# Nanobody contacts on the ribonuclease P protein

This site on the ribonuclease P protein component from Pseudomonadota poses a mixed chemical problem. Nonpolar side chains lie beside a positively charged arginine and loops with exposed backbone, so a binder must cover greasy surface without stranding polar groups.

Target sequence: MPGPAADAQTGHRPQGFPIRLRLTRAADFEAVFKQGRRSADRLFTVLYRPSGFEHSRLGMTTSAKRLRTAVARNRVRRQVRESFRQGGIRDLGLDIVVLVRETAATATNADIRSSLAGHWRRLQRDMLPQS

Starting nanobody (VHH): QVQLVESGGGLVQAGGSLRLSCAASGLTFSTYTMGWFRQAPGKEREFVAAISRRGRTYYADSVKGRFTISRDNSKNTQYLQMNSLKPEDTAVYYCAASLFARPLRESEYGYWGQGTQVTVSS

Co-folded model of the target and the binder:
């Protein structure tokens, strides 16, 4: 079933990104859009809410309207998936939707990695015990 | 698999007291903020109380001074002591759990119990 803008998700299973870590159902995307907390910067808006599982799930939206070439979309998707895999958020129990802004098309890979790492730190602060 | 199981609901006269319990399994209880929500017929589910992992408590204005939330991490259980009950407290009461530090909205809770009925008669 398609979700809102979720057709950007692939049916492929990249190494280290199994299907159970993917947000795929339209209703789950809608819940995150309507009810999630929000972290935003120049390159991405990241929406997140509890998943109901002990693991997190990742969804993302890219579109030709925002990222005009398939090469640009695939580059950003690869960077987002890799960052999710390594960013220390897989066990936070969150459904996470990454909204890719047009500015990501011309950002360097280093800028993209830095932006996503900042988002993951903010999500972690919401979940970590207060000192 | 996570389970939250409420108990202690029932019928009580106005001015009376009840103590709700919620036993949790399948999660590391001490890492969660625990909450209570309630839903009266025809109304939206509303926040009642929450207790953080470190014991800080939060209450809806309508129950402050009458209800007390507490937790016992050794028993994986949270409690809601409800005193001076009023007919408007009649609702299904739900236990909920969240990894957010201060989850005051229903949507910020990832695990829910089945609910226990509380009925306060005049």
């Amino acid at each position: 079933m398609p979700g809102p803008a979720a057709d950007a998700q692939t049916g492929h299973r990249p190494q280290g990104f199994p299907i159970r870590l993917r947000l795929t159902r339209a209703a789950d995307f809608e819940a995150v859009f309507k009810q999630g907390r929000r972290s935003a910067d120049r390159l991405f808006t990241v929406l997140y809410r509890p998943s109901g599982f002990e693991h997190s799930r990742l969804g993302m939206t890219t579109s030709a309207k925002r990222l005009r070439t398939a090469v640009a979309r695939n580059r950003v998707r690869r960077q987002v998936r890799e960052s999710f895999r390594q960013g220390g958020i897989r066990d936070l129990g969150l459904d996470i939707v990454v909204l890719v802004r047009e500015t990501a098309a011309t950002a360097t890979n280093a800028d993209i990695r830095s932006s996503l790492a900042g988002h993951w730190r903010r999500l972690q602060r919401d979940m970590l015990p207060q000192s | 698999q996570v389970q939250l199981v409420e108990s202690g609901g029932g019928l009580v006269q106005a001015g009376g007291s009840l103590r709700l319990s919620c036993a949790a399994s399948g999660l590391t209880f001490s890492t969660y903020t625990m909450g209570w929500f309630r839903q009266a017929p025809g109304k939206e589910r509303e926040f009642v109380a929450a207790i953080s992992r470190r014991g800080r408590t939060y209450y809806a204005d309508s129950v402050k001074g009458r209800f007390t939330i507490s937790r016992d991490n050794s028993k994986n259980t949270q409690y809601l002591q409800m005193n001076s009950l009023k007919p408007e407290d009649t609702a299904v009461y739900y236990c909920a759990a969240s990894l957010f530090a201060r989850p005051l909205r229903e949507s910020e809770y990832g695990y829910w119990g089945q609910g226990t009925q509380v009925t306060v008669s005049s």

All structures and outcomes here were predicted computationally, and none was checked by experiment. Numbering runs sequentially along each chain and follows no antibody scheme.

## CDR3 and the surface around target Arg37

Round 1 made Arg102→Ser/Gly110→Tyr in the binder's CDR3 loop. Arg102 had grazed target Arg37, and Gly110 had lain at the edge of target Pro50 and Gly52. The variant scored below the starting design and could not be placed reliably on the target. A tyrosine may have crowded the space beside the loop, but the effects of the replacements could not be separated.

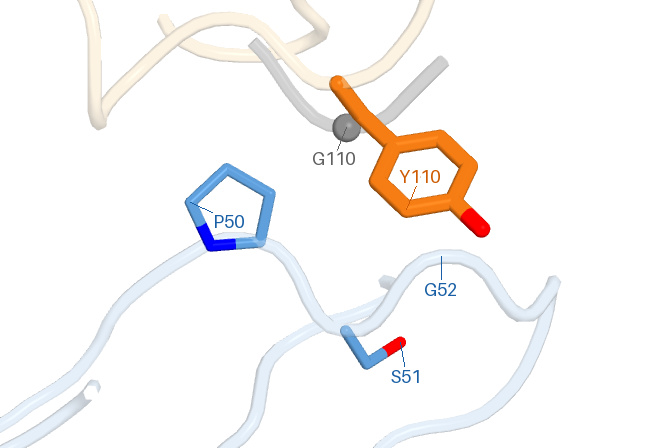
Gly110→Tyr is shown with the old residue in gray, the new side chain in orange, and target Pro50, Ser51 and Gly52 in blue. Here and below, any dashes link polar atoms that lie close in one sampled model; the description keeps to bonds found in a majority of the models.

Round 2 tried Glu108→Tyr, where the binder's glutamate had formed a salt bridge with Arg37 on a target strand. Predicted binding was weaker. No dependable binding mode emerged, probably because a neutral ring could not supply the charge pairing.

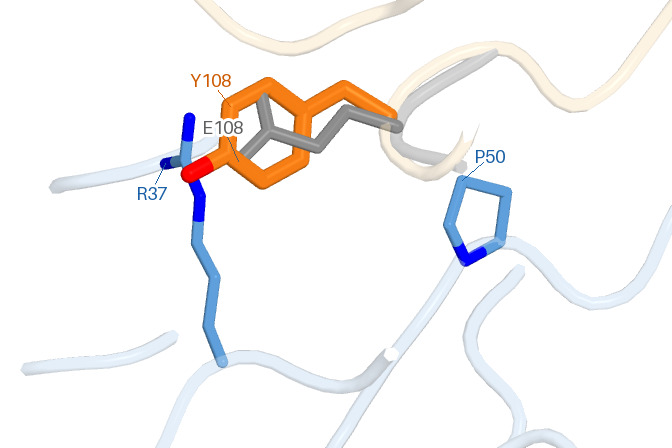
Glu108→Tyr is overlaid on the earlier pose beside target Arg37 and Pro50.

In round 3, Phe100→Asp replaced a binder ring that had nestled among target Arg37, Tyr48, Pro50, Leu94, Asp126 and Met127. The replacement was predicted to destabilize the complex, and the binder's position became uncertain. A short carboxylate would fill this largely nonpolar pocket poorly and be costly to strip of water.

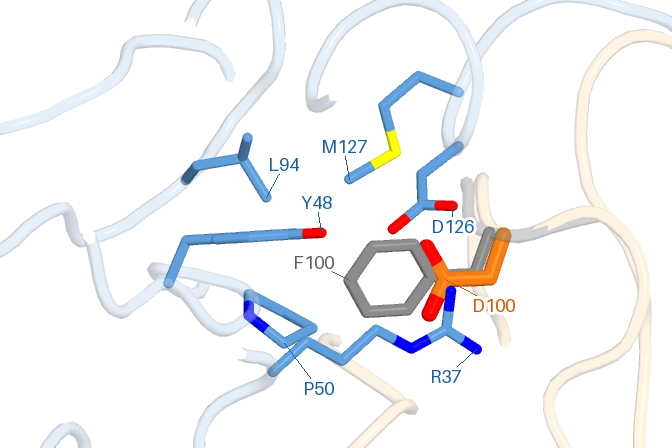
Phe100→Asp is overlaid on the earlier pose among target Tyr48, Pro50, Leu94 and Met127.

Round 4 combined Phe100→Val/Glu108→Trp, changing both the pocket residue and the partner of target Arg37. It scored below the running best, with no convincing placement. Reduced pocket filling and loss of the salt bridge were both plausible causes.

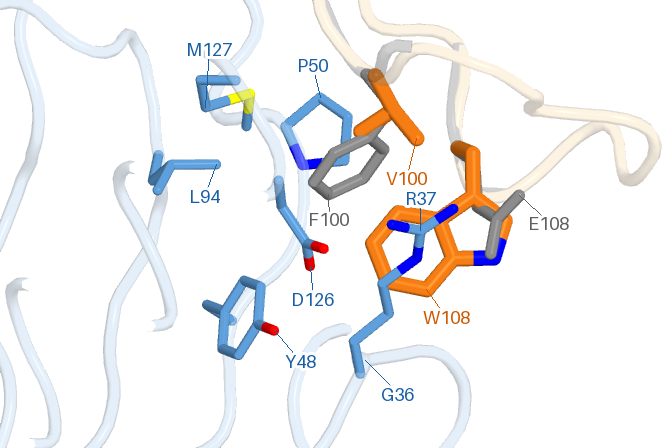
Phe100→Val/Glu108→Trp is superimposed on the earlier pose near target Arg37, Tyr48 and Leu94.

Round 5 introduced Arg102→Trp/Pro103→Trp at binder positions that had only brushed target Arg37. The pair was predicted to impair binding. The bound arrangement was unresolved, perhaps because adjacent bulky rings disturbed the shape of CDR3.

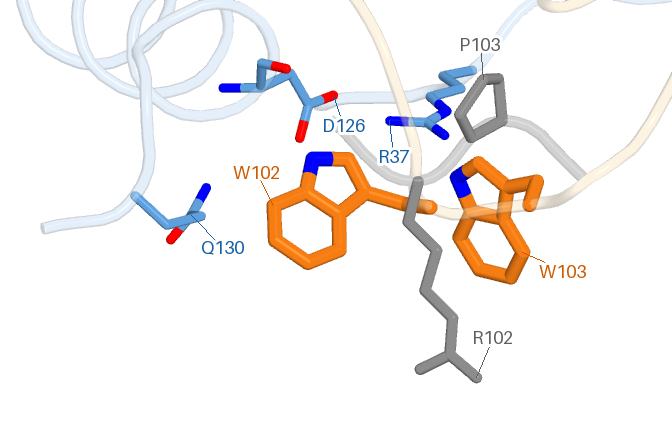
Arg102→Trp/Pro103→Trp is overlaid on the earlier pose with target Arg37, Asp126 and Gln130.

Round 6 made Arg53→Asp/Leu99→Phe. Arg53, in CDR2, had rested against target Pro129, while Leu99 had lightly touched target Leu92, Asp126 and Met127. Predicted binding weakened, and the starting design remained the running best. With no trustworthy geometry, the contacts could not show whether the charge reversal or the added bulk was responsible.

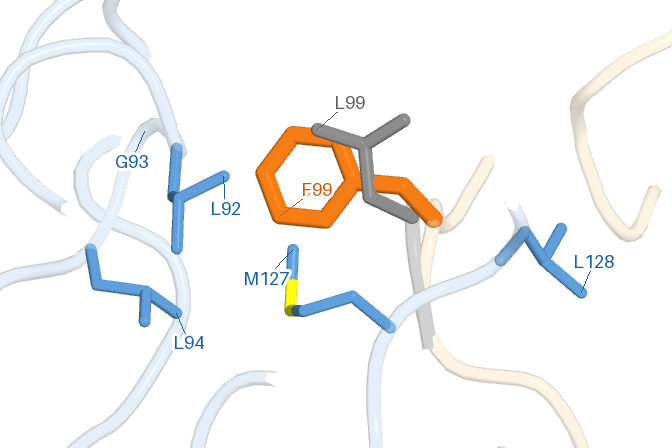
Leu99→Phe is shown near target Leu92, Leu94, Met127 and Leu128.

Round 7 tested Glu108→Asp, shortening the binder's salt-bridge partner for target Arg37 by one methylene. Predicted binding was much stronger, and this variant became the running best. Asp108 kept the bridge, and binder Arg105 gained a hydrogen bond to the backbone of target Gln35. The shorter, less flexible acid may have let the loop settle more favorably against the target.

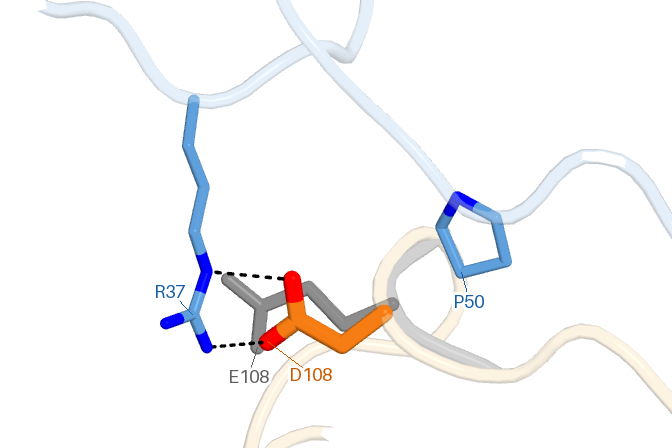
Glu108→Asp is shown beside target Arg37 and Pro50.

## The pocket and its rim

Round 8 added Leu99→Asp/Ser107→Asp to the Asp108 design. There, Leu99 had leaned on target Leu92, and Ser107 had lain against target Gln35 and hydrogen-bonded to its backbone. The variant scored far below the running best and had no reliable placement. The new acids may have cost both a nonpolar contact and a hydrogen bond.

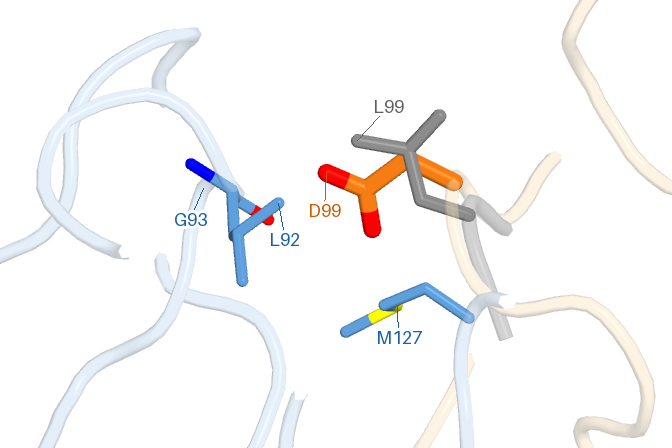
Leu99→Asp is overlaid on the earlier pose near target Leu92, Gly93 and Met127.

Round 9 tried Leu99→Asp/Tyr109→Val, again replacing the neighbor of target Leu92, along with a tyrosine that had skimmed target Pro50. This was predicted to destabilize the complex greatly, and the binding mode was again unclear. The parallel with round 8 suggested that an acid suited binder position 99 poorly, although Asp99 was never tested alone.

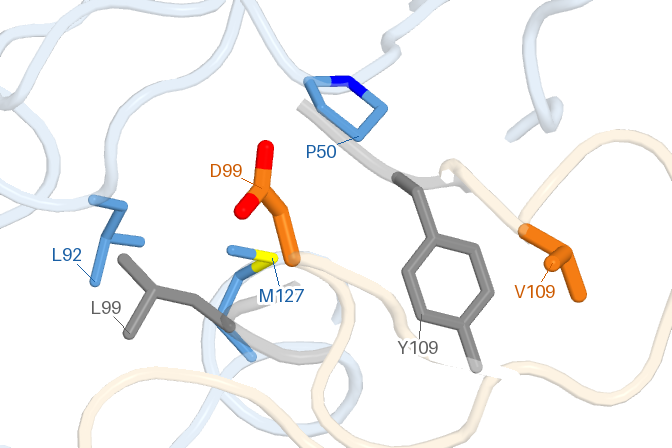
Leu99→Asp/Tyr109→Val is shown with target Pro50, Leu92 and Met127.

In round 10, Phe100→Asn/Ser107→Met removed the binder's pocket-filling ring and the serine bonded to target Gln35. Predicted binding was far weaker, with no well-defined complex. As in round 3, a small polar residue probably matched the pocket badly, though the methionine could also have contributed.

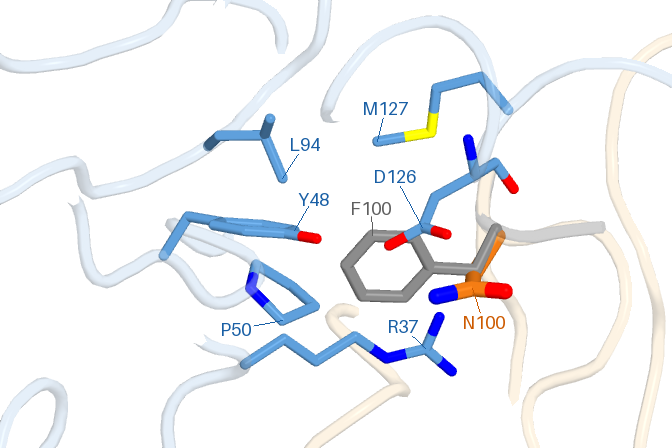
Phe100→Asn is superimposed on the earlier pose among target Tyr48, Pro50, Leu94 and Met127.

Round 11 made Phe100→Tyr/Tyr111→Thr, adding a hydroxyl to the ring in the pocket and replacing a ring that had covered target Gly52. The pair was predicted to impair binding severely. Tyr100 retained the phenylalanine's contacts, whereas Thr111 made no lasting contact with the target. The cost could have come from burying the hydroxyl, uncovering Gly52, or both.

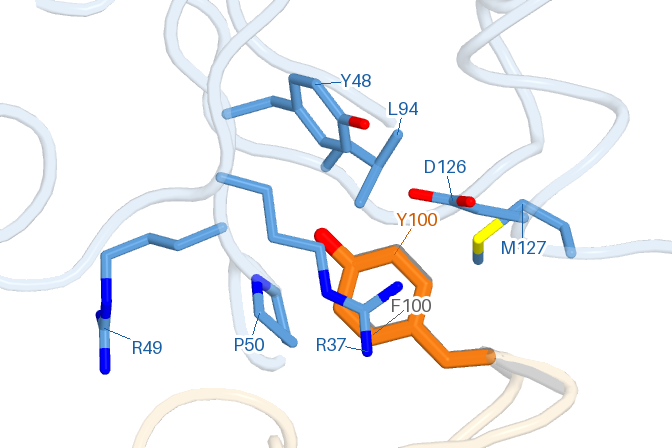
Phe100→Tyr is shown among target Arg37, Tyr48, Pro50, Leu94, Asp126 and Met127.

Round 12 tested Tyr109→His at a binder position in marginal contact with target Pro50. Predicted binding was essentially unchanged, and the replacement was not kept. Histidine touched Pro50 just as lightly, while binder Ala101 gained contact with target Pro129. This peripheral position apparently tolerated either ring.

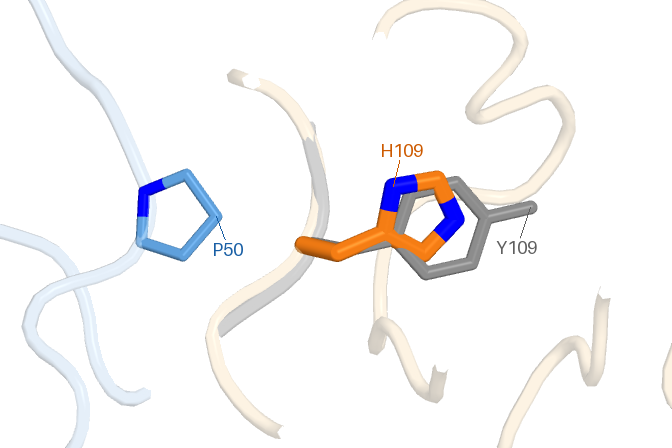
Tyr109→His is shown beside target Pro50.

Round 13 introduced Leu99→Arg/Ser107→Gly, replacing the binder residues that had met target Leu92 and Gln35, respectively. The variant scored above the running best and took its place. Arg99 lay against target Met127, and Gly107 only brushed target Gln35, Arg49 and Pro50, so the serine's hydrogen bond was dispensable in this combination. Arginine may have suited a rim with both nonpolar surface and nearby acids, target Glu54 and Asp91, or glycine may have eased the loop's conformation.

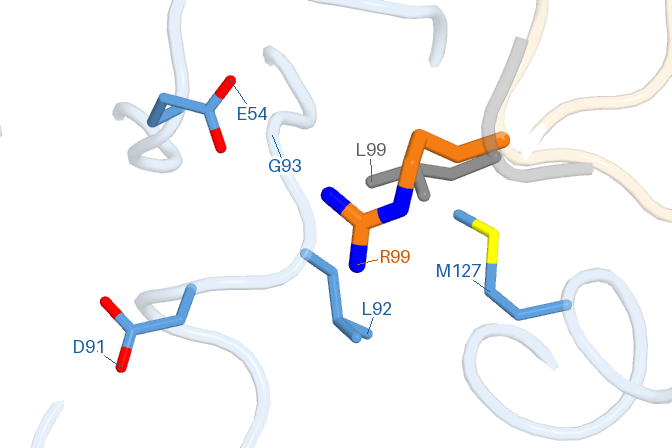
Leu99→Arg is shown with target Glu54, Asp91, Leu92, Gly93 and Met127.

## Target Arg37 and the C-terminal tail

Round 14 applied Arg102→Glu/Asp108→Tyr to the design carrying Arg99, Gly107 and Asp108. Binder Arg102 had hydrogen-bonded through its backbone to target Arg37 and touched target Gln130, while Asp108 had held the salt bridge. Predicted binding fell sharply. Glu102 now formed a salt bridge with Arg37, and Tyr108 rested against the same arginine. Binder Arg53 lost contact with target Pro129, and binder Arg105 lost both its bond to target Gln35 and its proximity to the like-charged Arg37. A bridge from another position seemed unable to stand in for the arrangement around Asp108.

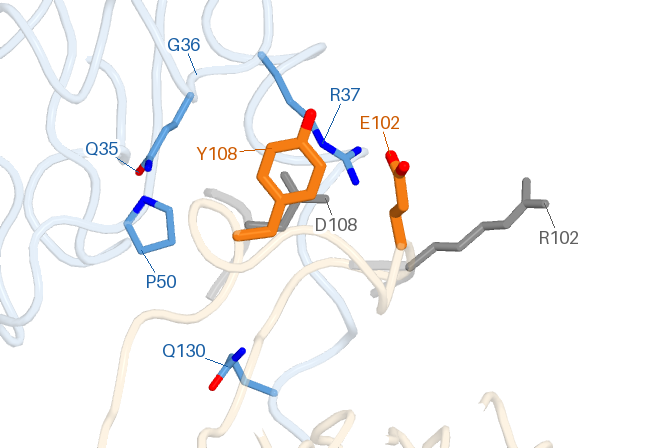
Arg102→Glu/Asp108→Tyr is shown near target Gln35, Arg37, Pro50 and Gln130.

Round 15 made Phe100→Val/Asp108→Ile, exchanging the pocket ring and the acid paired with target Arg37 for branched aliphatic residues. It scored far below the running best and yielded no credible bound arrangement. As in round 4, hydrophobicity alone appeared a poor substitute for shape and charge.

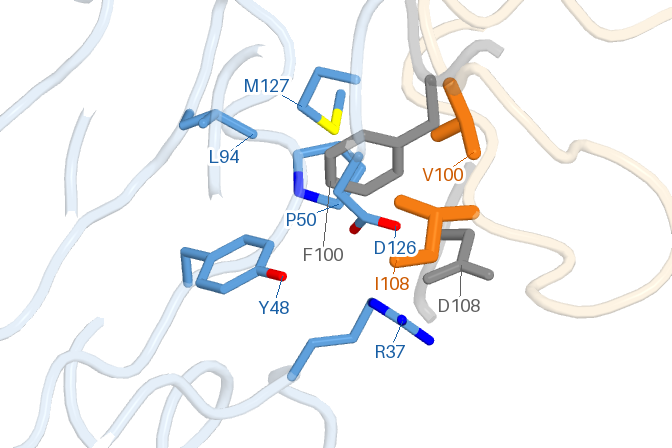
Phe100→Val/Asp108→Ile is shown with target Arg37, Tyr48, Pro50 and Leu94.

Round 16 tried Ser52→Phe/Pro103→Ala. Binder Ser52, in CDR2, had made no consistent target contact, and Pro103 had grazed target Arg37. The pair was predicted to stabilize the complex and was kept. Phe52 still lacked a lasting contact, and Ala103 stayed at the fringe of Arg37. Elsewhere, binder Arg53 shifted from target Pro129 to Leu128, and binder Arg99 left target Met127 to hydrogen-bond with the backbone of target Asp91 and Leu92. Direct contacts did not explain the gain, which may have come from a repositioning of the loops.

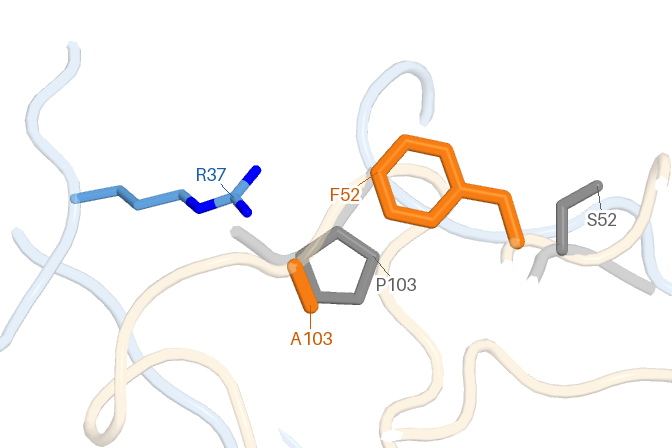
Ser52→Phe/Pro103→Ala is shown with target Arg37.

## The assembled interface

The best design overall carried Ser52→Phe/Leu99→Arg/Pro103→Ala/Ser107→Gly/Glu108→Asp. It scored far above the start, and its interface was modelled with confidence.

Final sequence: QVQLVESGGGLVQAGGSLRLSCAASGLTFSTYTMGWFRQAPGKEREFVAAIFRRGRTYYADSVKGRFTISRDNSKNTQYLQMNSLKPEDTAVYYCAASRFARALREGDYGYWGQGTQVTVSS

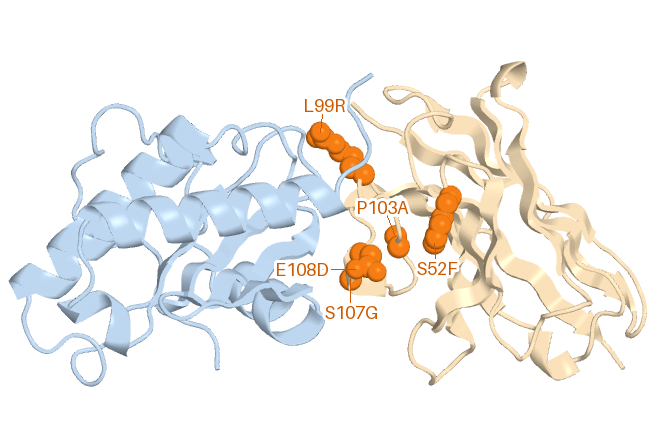
The whole final complex is shown with the target in pale blue, the binder in pale orange, and side chains that differ from the start as orange spheres.

The predictions favored a binder anchored through CDR3, with phenylalanine at 100 filling the pocket lined by target Tyr48, Pro50, Leu94 and Met127, and a short acid at 108 pairing with target Arg37. Around these anchors, binder Tyr111 covered target Gly52, binder Arg99 bonded to the backbone of target Asp91 and Leu92, and binder Arg105 to that of target Gln35. The binder's own backbone at 99, 101 and 102 bonded to target Leu128, Asp126 and Arg37, respectively. Arg99 with Gly107, and Phe52 with Ala103, were supported only as pairs.

The predictions argued against removing the charge at binder position 108 or putting an acid at 100. On the less direct evidence of combined replacements, they also disfavored other small residues at 100, an acid at 99, bulky rings at both 102 and 103, and tyrosine at 100 together with loss of the ring at 111.